Designing a nanobody against the RNA-binding protein KhpA

The starting design is a 125-residue nanobody (VHH) directed at bacterial KhpA. Residues are numbered sequentially along each chain, not by an antibody scheme.

Target: MFKELVEQIAKAIADHPDKVQVTEVVGERTCVLELRVAPEDLGKIIGRQGRTARAIRTILSAAATKQGKRAVLEILE

Starting nanobody: EVQLLESGGGLVQPGGSLRLSCAASGRTFDIYAMGWFRQAPGKGREFVATISVIRGGTYYGDSVKGRFTISRDNSKNTAYLQMNSLRAEDTAVYYCAASEISIIGLYNEEYYDYWGQGTQVTVSS

Predicted starting complex, target first:
């Protein structure tokens, strides 16, 4: 659920959508979404001053709140 | 939202050690990436170290790599900076910072959402 959400957003932004990988690490009340992208796509995913990454986190957080959970976005290369 | 309070700063001789603590109050410490920055007089704020949310991955500035160690204890809502082999150039106000995003190379201060007031570290003979 959260994995697919982050995955679709990242693939829409990335020049190399085939290298987008999302891993969901589920805790009791917290989910961590690990987003890996091609190194050349990091800038697009993060955005200037982190604005794009924060937007993704905001959407993820809203979806998680609906399910009574908290979600954390980790972006890796 | 989280409030951060640094402690453990002080005066130390070159070659000495200090351990800084960053106590977090408010909700759920375990969702924040934690970082340390420092600012020497007349200089901009410099990245020191960051530790990721769950897996504990750490990243250090080149000037402190091998001498400083960042850690966290989620049960105590506290992040730590162990500073060894201190030098005069380590003299600065040290700031703890927290981010709701964990990004590879979280060295840019604009990625951090919450900041402490700072603790002075002075390395002097």
């Amino acid at each position: 659920m959260f994995k697919e959400l982050v995955e679709q957003i990242a693939k829409a932004i990335a020049d190399h959508p085939d290298k987008v990988q999302v891993t969901e690490v589920v805790g009791e009340r917290t989910c961590v979404l690990e987003l890996r992208v091609a190194p050349e796509d990091l800038g697009k995913i993060i955005g200037r001053q982190g604005r794009t990454a924060r937007a993704i986190r905001t959407i993820l957080s809203a979806a998680a709140t609906k399910q009574g959970k908290r979600a954390v976005l980790e972006i890796l290369e | 939202e989280v409030q951060l309070l640094e402690s453990g700063g002080g005066l130390v001789q070159p070659g000495g050690s200090l351990r800084l603590s960053c106590a977090a109050s408010g909700r759920t410490f375990d969702i924040y990436a934690m970082g340390w920055f420092r600012q020497a007089p007349g200089k901009g704020r410099e990245f020191v170290a960051t530790i990721s949310v769950i897996r504990g991955g750490t990243y250090y500035g080149d000037s402190v790599k091998g001498r400083f160690t960042i850690s966290r204890d989620n049960s105590k809502n506290t992040a730590y900076l162990q500073m060894n082999s201190l030098r005069a150039e380590d003299t600065a106000v040290y700031y703890c910072a927290a981010s709701e995003i964990s990004i590879i190379g979280l060295y840019n201060e604009e990625y951090y959402d919450y900041w402490g007031q700072g603790t002075q570290v002075t390395v002097s003979s």

The nanobody's CDR3 runs along a target strand, where its Ser102 and Ile104 make backbone hydrogen bonds. Its Ile101 and Ile103 rest against the neighbouring helices, while its Glu100 and Asp113 form salt bridges with helical arginines. CDR1 and CDR2 cover the target's Val72 and Val32, and the nanobody's Arg55 pairs with target Glu34. All structures and outcomes here are computed predictions, with no measured affinities behind them.

With the starting design as the current lead, what do Thr28Gln and Asp113Glu do? Result: The mutant is expected to bind about as well, and the lead stays. Gln28 in CDR1 only grazes target Arg70. The longer Glu113 in CDR3 keeps the salt bridge to target Arg54 but loses the one to target Arg57.

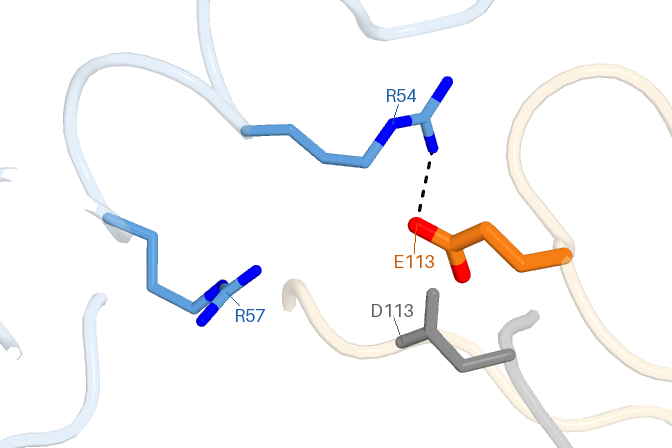
Asp113Glu beside target Arg54 and Arg57, with the old side chain gray, the new one orange and target residues blue. Throughout, dashed lines are the polar contacts of just the one model drawn; the text goes by what most predictions agree on, which may be fewer bonds.

How does Ile54Leu in CDR2 compare? Result: Predicted binding is essentially unchanged, so the change is not kept. Leucine covers target Val32 as isoleucine does, and adds contact with Glu34 and a backbone hydrogen bond to Glu74. Either hydrophobic shape seems to fit.

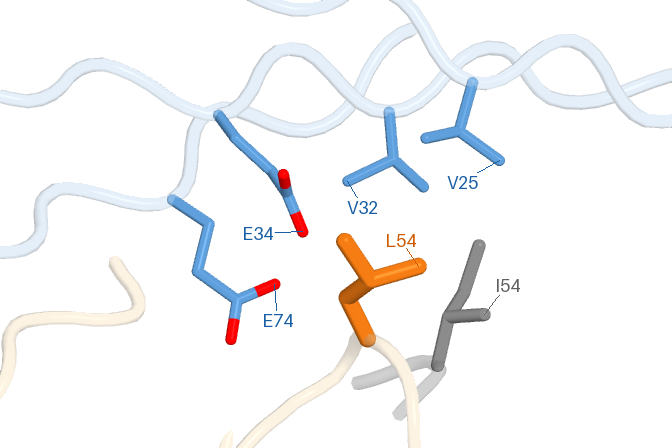
Ile54Leu with target Val25, Val32, Glu34 and Glu74.

What if Ile54Leu is paired with Ile101Leu? Result: An equally strong binder is expected, and the lead stands. Leu54 stays on target Val32, and Leu101 holds target Ala53 and Arg54 but leaves Arg57. Hydrogen bonds from nanobody Ser102 to target Leu73 and from nanobody Glu110 to target Arg54 disappear at no apparent net cost.

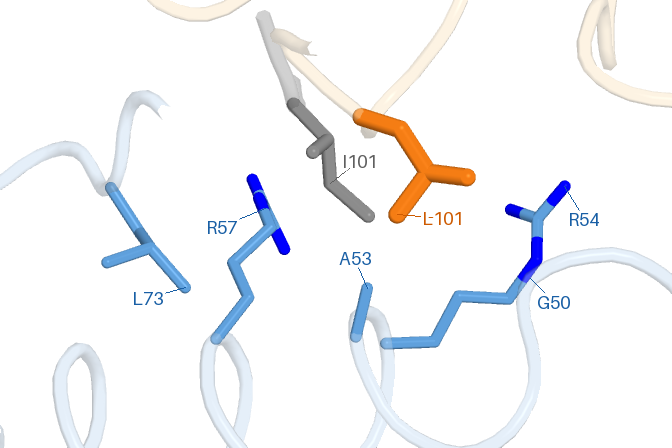
Ile101Leu with target Ala53, Arg54, Arg57 and Leu73.

What follows from Ile101Tyr and Ile103Phe in CDR3? Result: This is expected to be a weaker binder and is dropped. In the lead, Ile101 lies against target Ala53, Arg54 and Arg57, and Ile103 against Ile46 and Ile75. The rings may be too bulky there, but the mutant has no reliable placement to confirm it.

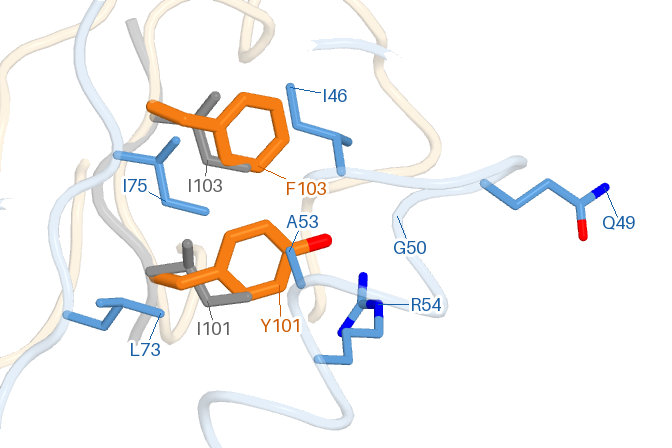
Ile101Tyr and Ile103Phe with target Ile46, Ala53, Arg54 and Ile75.

How does a mutant with Ile31Leu, Glu100Ile and Ile101Glu fare? Result: A weaker binder is expected, so the lead is unchanged. Ile31 normally touches target Val72. Ile100 cannot keep the salt bridge to target Arg57, and Glu101 puts a charge where a hydrophobic group rests on the helix. With the binding arrangement uncertain, no single change can be blamed.

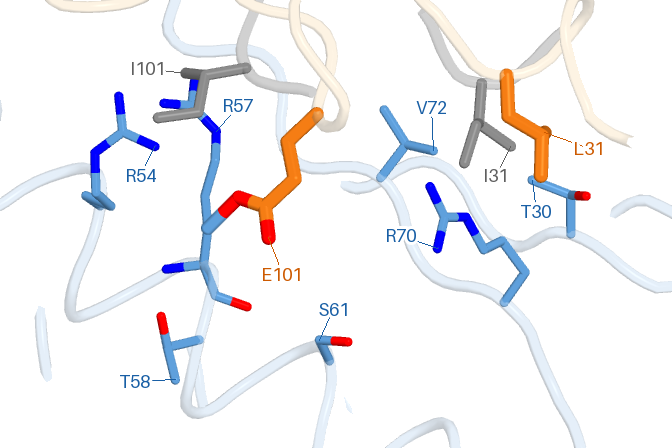
Ile101Glu and Ile31Leu with target Arg54, Arg57, Arg70 and Val72.

What about Ser52Asp with Glu110Tyr? Result: The pair is expected to make a weaker binder and is set aside. Ser52 in CDR2 skims target Glu74, which might repel an aspartate. Glu110 in CDR3 touches target Gln49 and shares a backbone hydrogen bond with Arg54. The mutant's position is too uncertain to show what replaces these contacts.

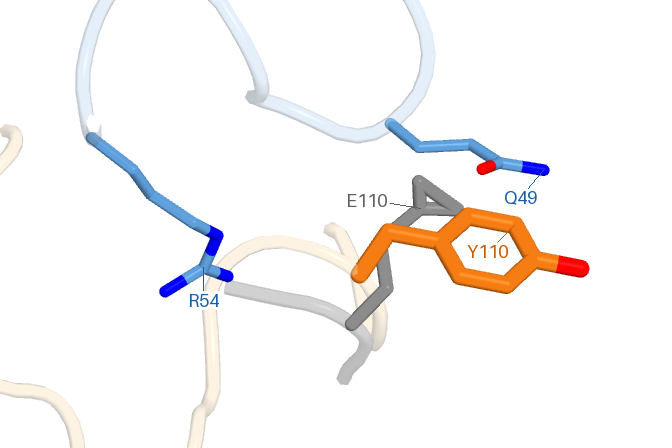
Glu110Tyr with target Gln49 and Arg54.

What do Ile31Leu and Leu106Lys do together? Result: The mutant is expected to be a stronger binder and becomes the current lead. Leu31 in CDR1 keeps target Val72 and also reaches Arg70. Lys106 in CDR3 brushes target Leu42, where leucine has no lasting contact. The wider CDR1 packing may help, though neither change is tested alone.

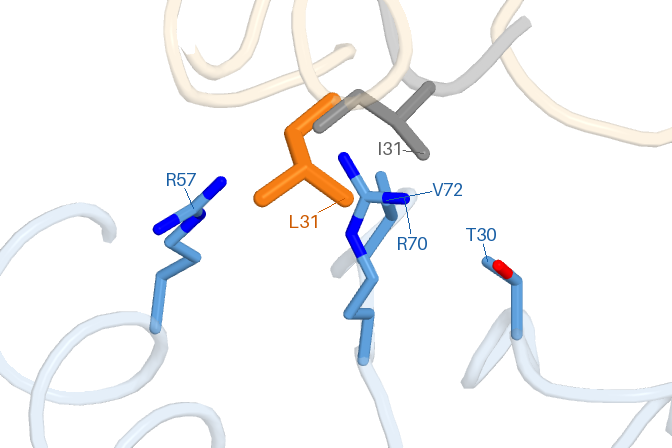
Ile31Leu with target Thr30, Arg70 and Val72.

How do Asp30Ile, Val53Ala and Ile101Thr affect this lead? Result: They are expected to give a weaker binder and are discarded. Ile30 cannot form the salt bridge that Asp30 makes with target Arg70. Ala53 offers less surface to target Val72, and Thr101 is smaller and more polar against the helix. These costs are inferred, since no dependable complex emerges.

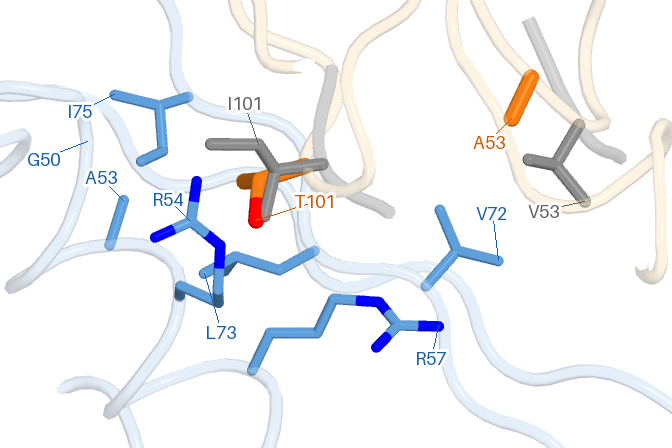
Ile101Thr and Val53Ala with target Ala53, Arg54, Arg57 and Val72.

What happens with Leu31Met, Ile54Leu and Ser102Tyr? Result: A much stronger binder is expected, and this mutant takes over as the current lead. Met31 keeps target Arg70 and Val72, while Leu54 adds Val25 to Val32. Tyr102 gives up serine's backbone bond to target Leu73, keeps the one to Ile75, and spreads across Glu74 and Leu76. Nearby, nanobody Val53 gains packing and a backbone hydrogen bond with target Glu74. The ring's broader cover is a plausible cause, but the three changes arrive together.

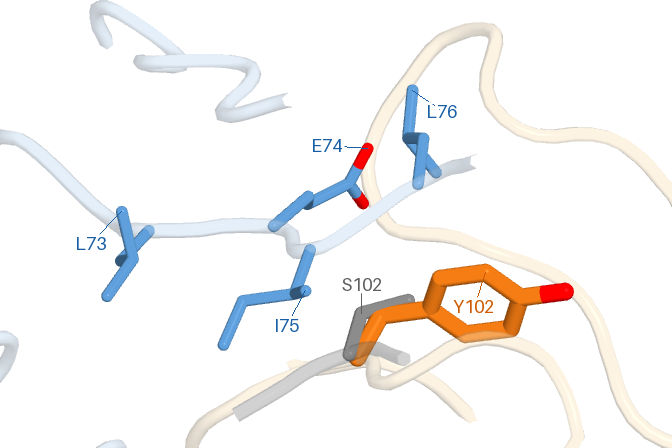
Ser102Tyr with target Leu73, Glu74, Ile75 and Leu76.

What does Ile104Leu do by itself? Result: It is expected to make a weaker binder, so isoleucine stays. Leucine retains the backbone bond to target Ile75 and contact with Leu76 and Glu77, but no longer packs against Ile75. Nanobody Arg55 also loses packing with target Glu34. Side-chain shape appears to matter at this strand end.

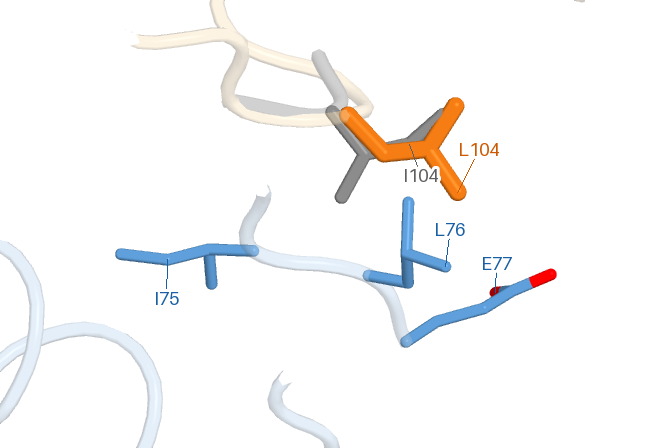
Ile104Leu with target Ile75, Leu76 and Glu77.

How does Asp30Glu with Tyr102Met compare? Result: This is expected to be a much weaker binder, and the lead holds. Glu30 trades a hydrogen bond to target Thr30 and a salt bridge to Arg70 for a bridge to Arg29. Met102 restores the backbone bond to target Leu73 but leaves Leu76, and nanobody Val53 stops packing against target Glu74. Either change could contribute.

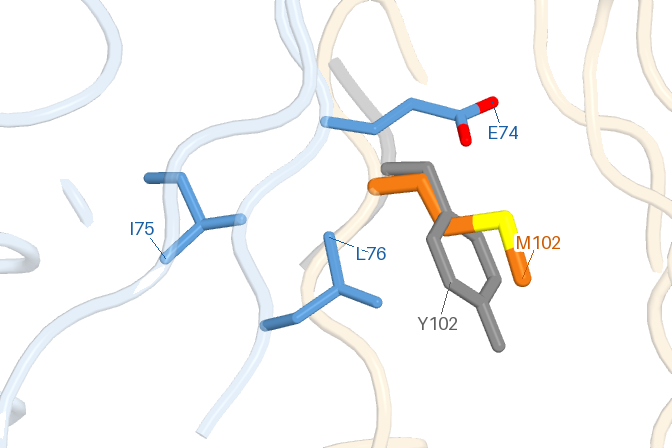
Tyr102Met with target Glu74, Ile75 and Leu76.

What is the effect of Ser52Gln, Arg55Pro and Tyr111Phe? Result: A far weaker binder is expected, and none is kept. Gln52 adds bulk beside target Glu74. Pro55 removes the side chain that touches target Val25 and pairs with Glu34, and may distort CDR2. Phe111 drops a hydroxyl near target Gln49 and Arg54. The mutant cannot be placed with confidence, so the cause remains open.

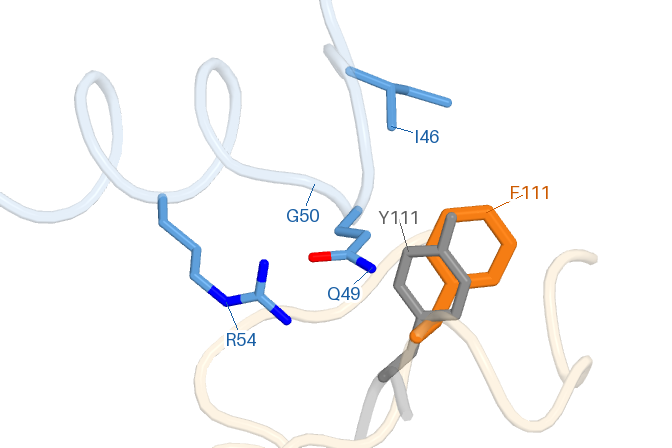
Tyr111Phe with target Ile46, Gln49 and Arg54.

What do Ile101Phe, Ile104Leu and Asp113Trp bring? Result: The mutant is expected to be a much weaker binder and is not adopted. Phe101 shifts from target Arg54 and Arg57 toward Gly50, and Leu104 loses packing with target Ile75 and Glu77. Trp113 touches target Arg54 but cannot form a salt bridge, a role nanobody Glu100 picks up. CDR2 also sheds contacts. Leu104 is unfavorable alone, and the others may add to the loss.

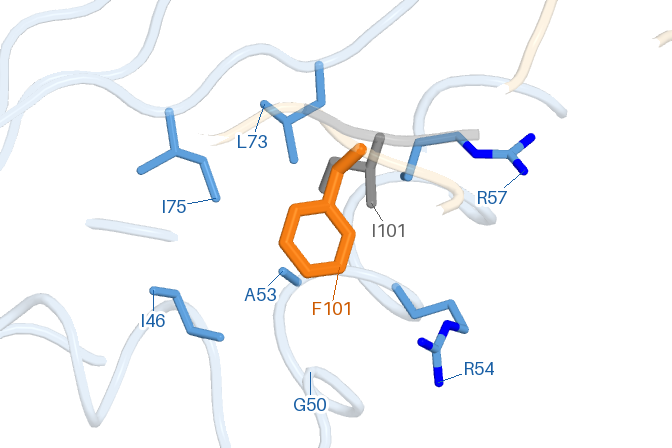
Ile101Phe with target Gly50, Ala53, Arg54, Arg57 and Leu73.

What about Tyr102Asn alone? Result: It is expected to be a far weaker binder, so tyrosine remains. Asparagine keeps the backbone bond to target Ile75 and adds a hydrogen bond to Glu74, but misses Leu76. Nanobody Val53, Ile101 and Ile104 also lose packing along the strand. This isolates position 102 and suggests that the ring's cover matters more than an extra polar bond.

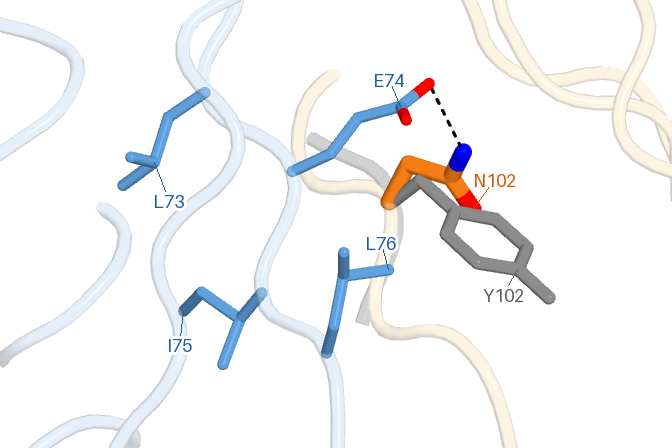
Tyr102Asn with target Glu74, Ile75 and Leu76.

How does Ile104Phe fare? Result: A stronger binder is expected, and it becomes the current lead. Phenylalanine keeps the backbone bond to target Ile75 and lies on Leu76 and Glu77, losing packing with Ile75. Leucine has the same partners with the opposite outcome, so the contacts do not explain the gain. A flat ring may simply fit better.

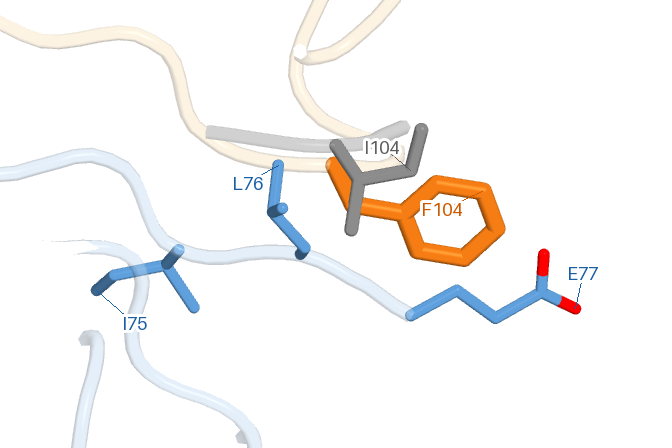
Ile104Phe with target Ile75, Leu76 and Glu77.

What do Ser52Thr and Gly57Arg do in CDR2? Result: The mutant is expected to be a stronger binder and replaces the lead. Thr52 settles against target Glu74, which serine only skims. Where glycine has no steady contact, the nanobody's new Arg57 pairs with target Glu34 and touches Leu76. These gains seem to outweigh its closeness to the positive target Arg36, though their separate shares are unknown.

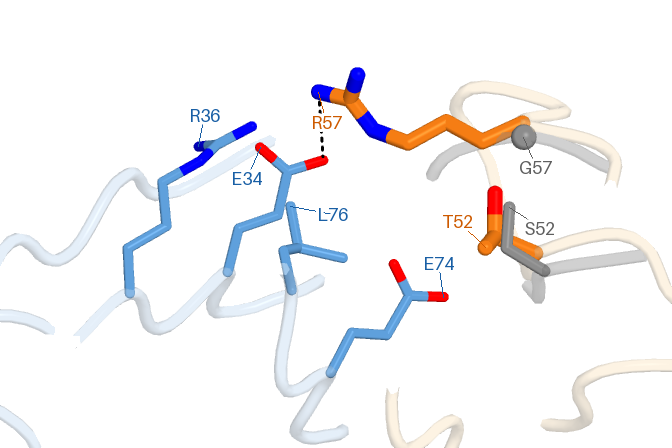
Gly57Arg and Ser52Thr with target Glu34, Arg36, Glu74 and Leu76.

What follows from Arg57Ser, Tyr102Ser and Phe104Ile? Result: This is expected to be a much weaker binder, and the lead is retained. Ser57 loses target Glu34 and Leu76. Ser102 regains the backbone bond to target Leu73 but no longer packs on Ile75 or Leu76, and Ile104 misses Glu77. The loss fits the single-change results at positions 102 and 104.

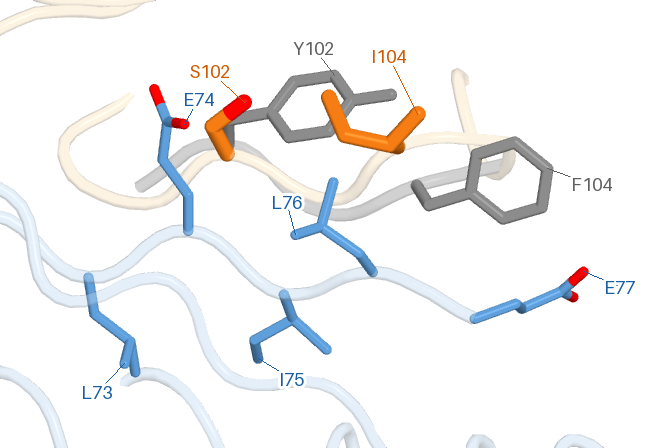
Tyr102Ser and Phe104Ile with target Glu74, Ile75, Leu76 and Glu77.

The best design overall carries Ile31Met, Ser52Thr, Ile54Leu, Gly57Arg, Ser102Tyr, Ile104Phe and Leu106Lys. It is expected to be a much stronger binder than the start, and its interface is modelled with confidence.

Final nanobody: EVQLLESGGGLVQPGGSLRLSCAASGRTFDMYAMGWFRQAPGKGREFVATITVLRGRTYYGDSVKGRFTISRDNSKNTAYLQMNSLRAEDTAVYYCAASEIYIFGKYNEEYYDYWGQGTQVTVSS

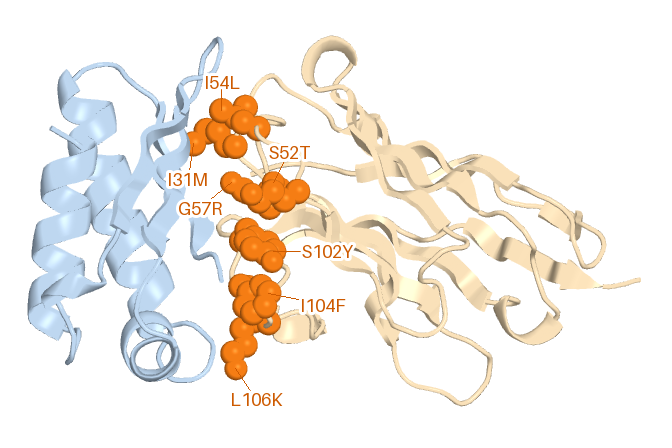
The final complex, with the target pale blue, the nanobody pale orange and side chains that differ from the start as orange spheres.

The predictions favor a binder whose CDR3 backbone pairs with target Ile75 while aromatic side chains cover the strand around it. The clearest preferences are Tyr102 over target Glu74 and Leu76, and Phe104 over Leu76 and Glu77. Against the helices, they favor aliphatic side chains at nanobody positions 101 and 103. Hydrophobic residues at positions 31 and 54 cover target Val72 and Val32, with Thr52 and Val53 against Glu74. Around this core, the favored design matches charges: its Asp30 and Asp113 meet target Arg70 and Arg54, and its Arg55 and Arg57 meet target Glu34.

The predictions argue against asparagine at nanobody position 102 and leucine at 104. With less certainty, because the changes come in groups, they also disfavor serine or methionine at 102, aromatic or polar residues at 101, proline at 55, and removing the acids that face the target's arginines.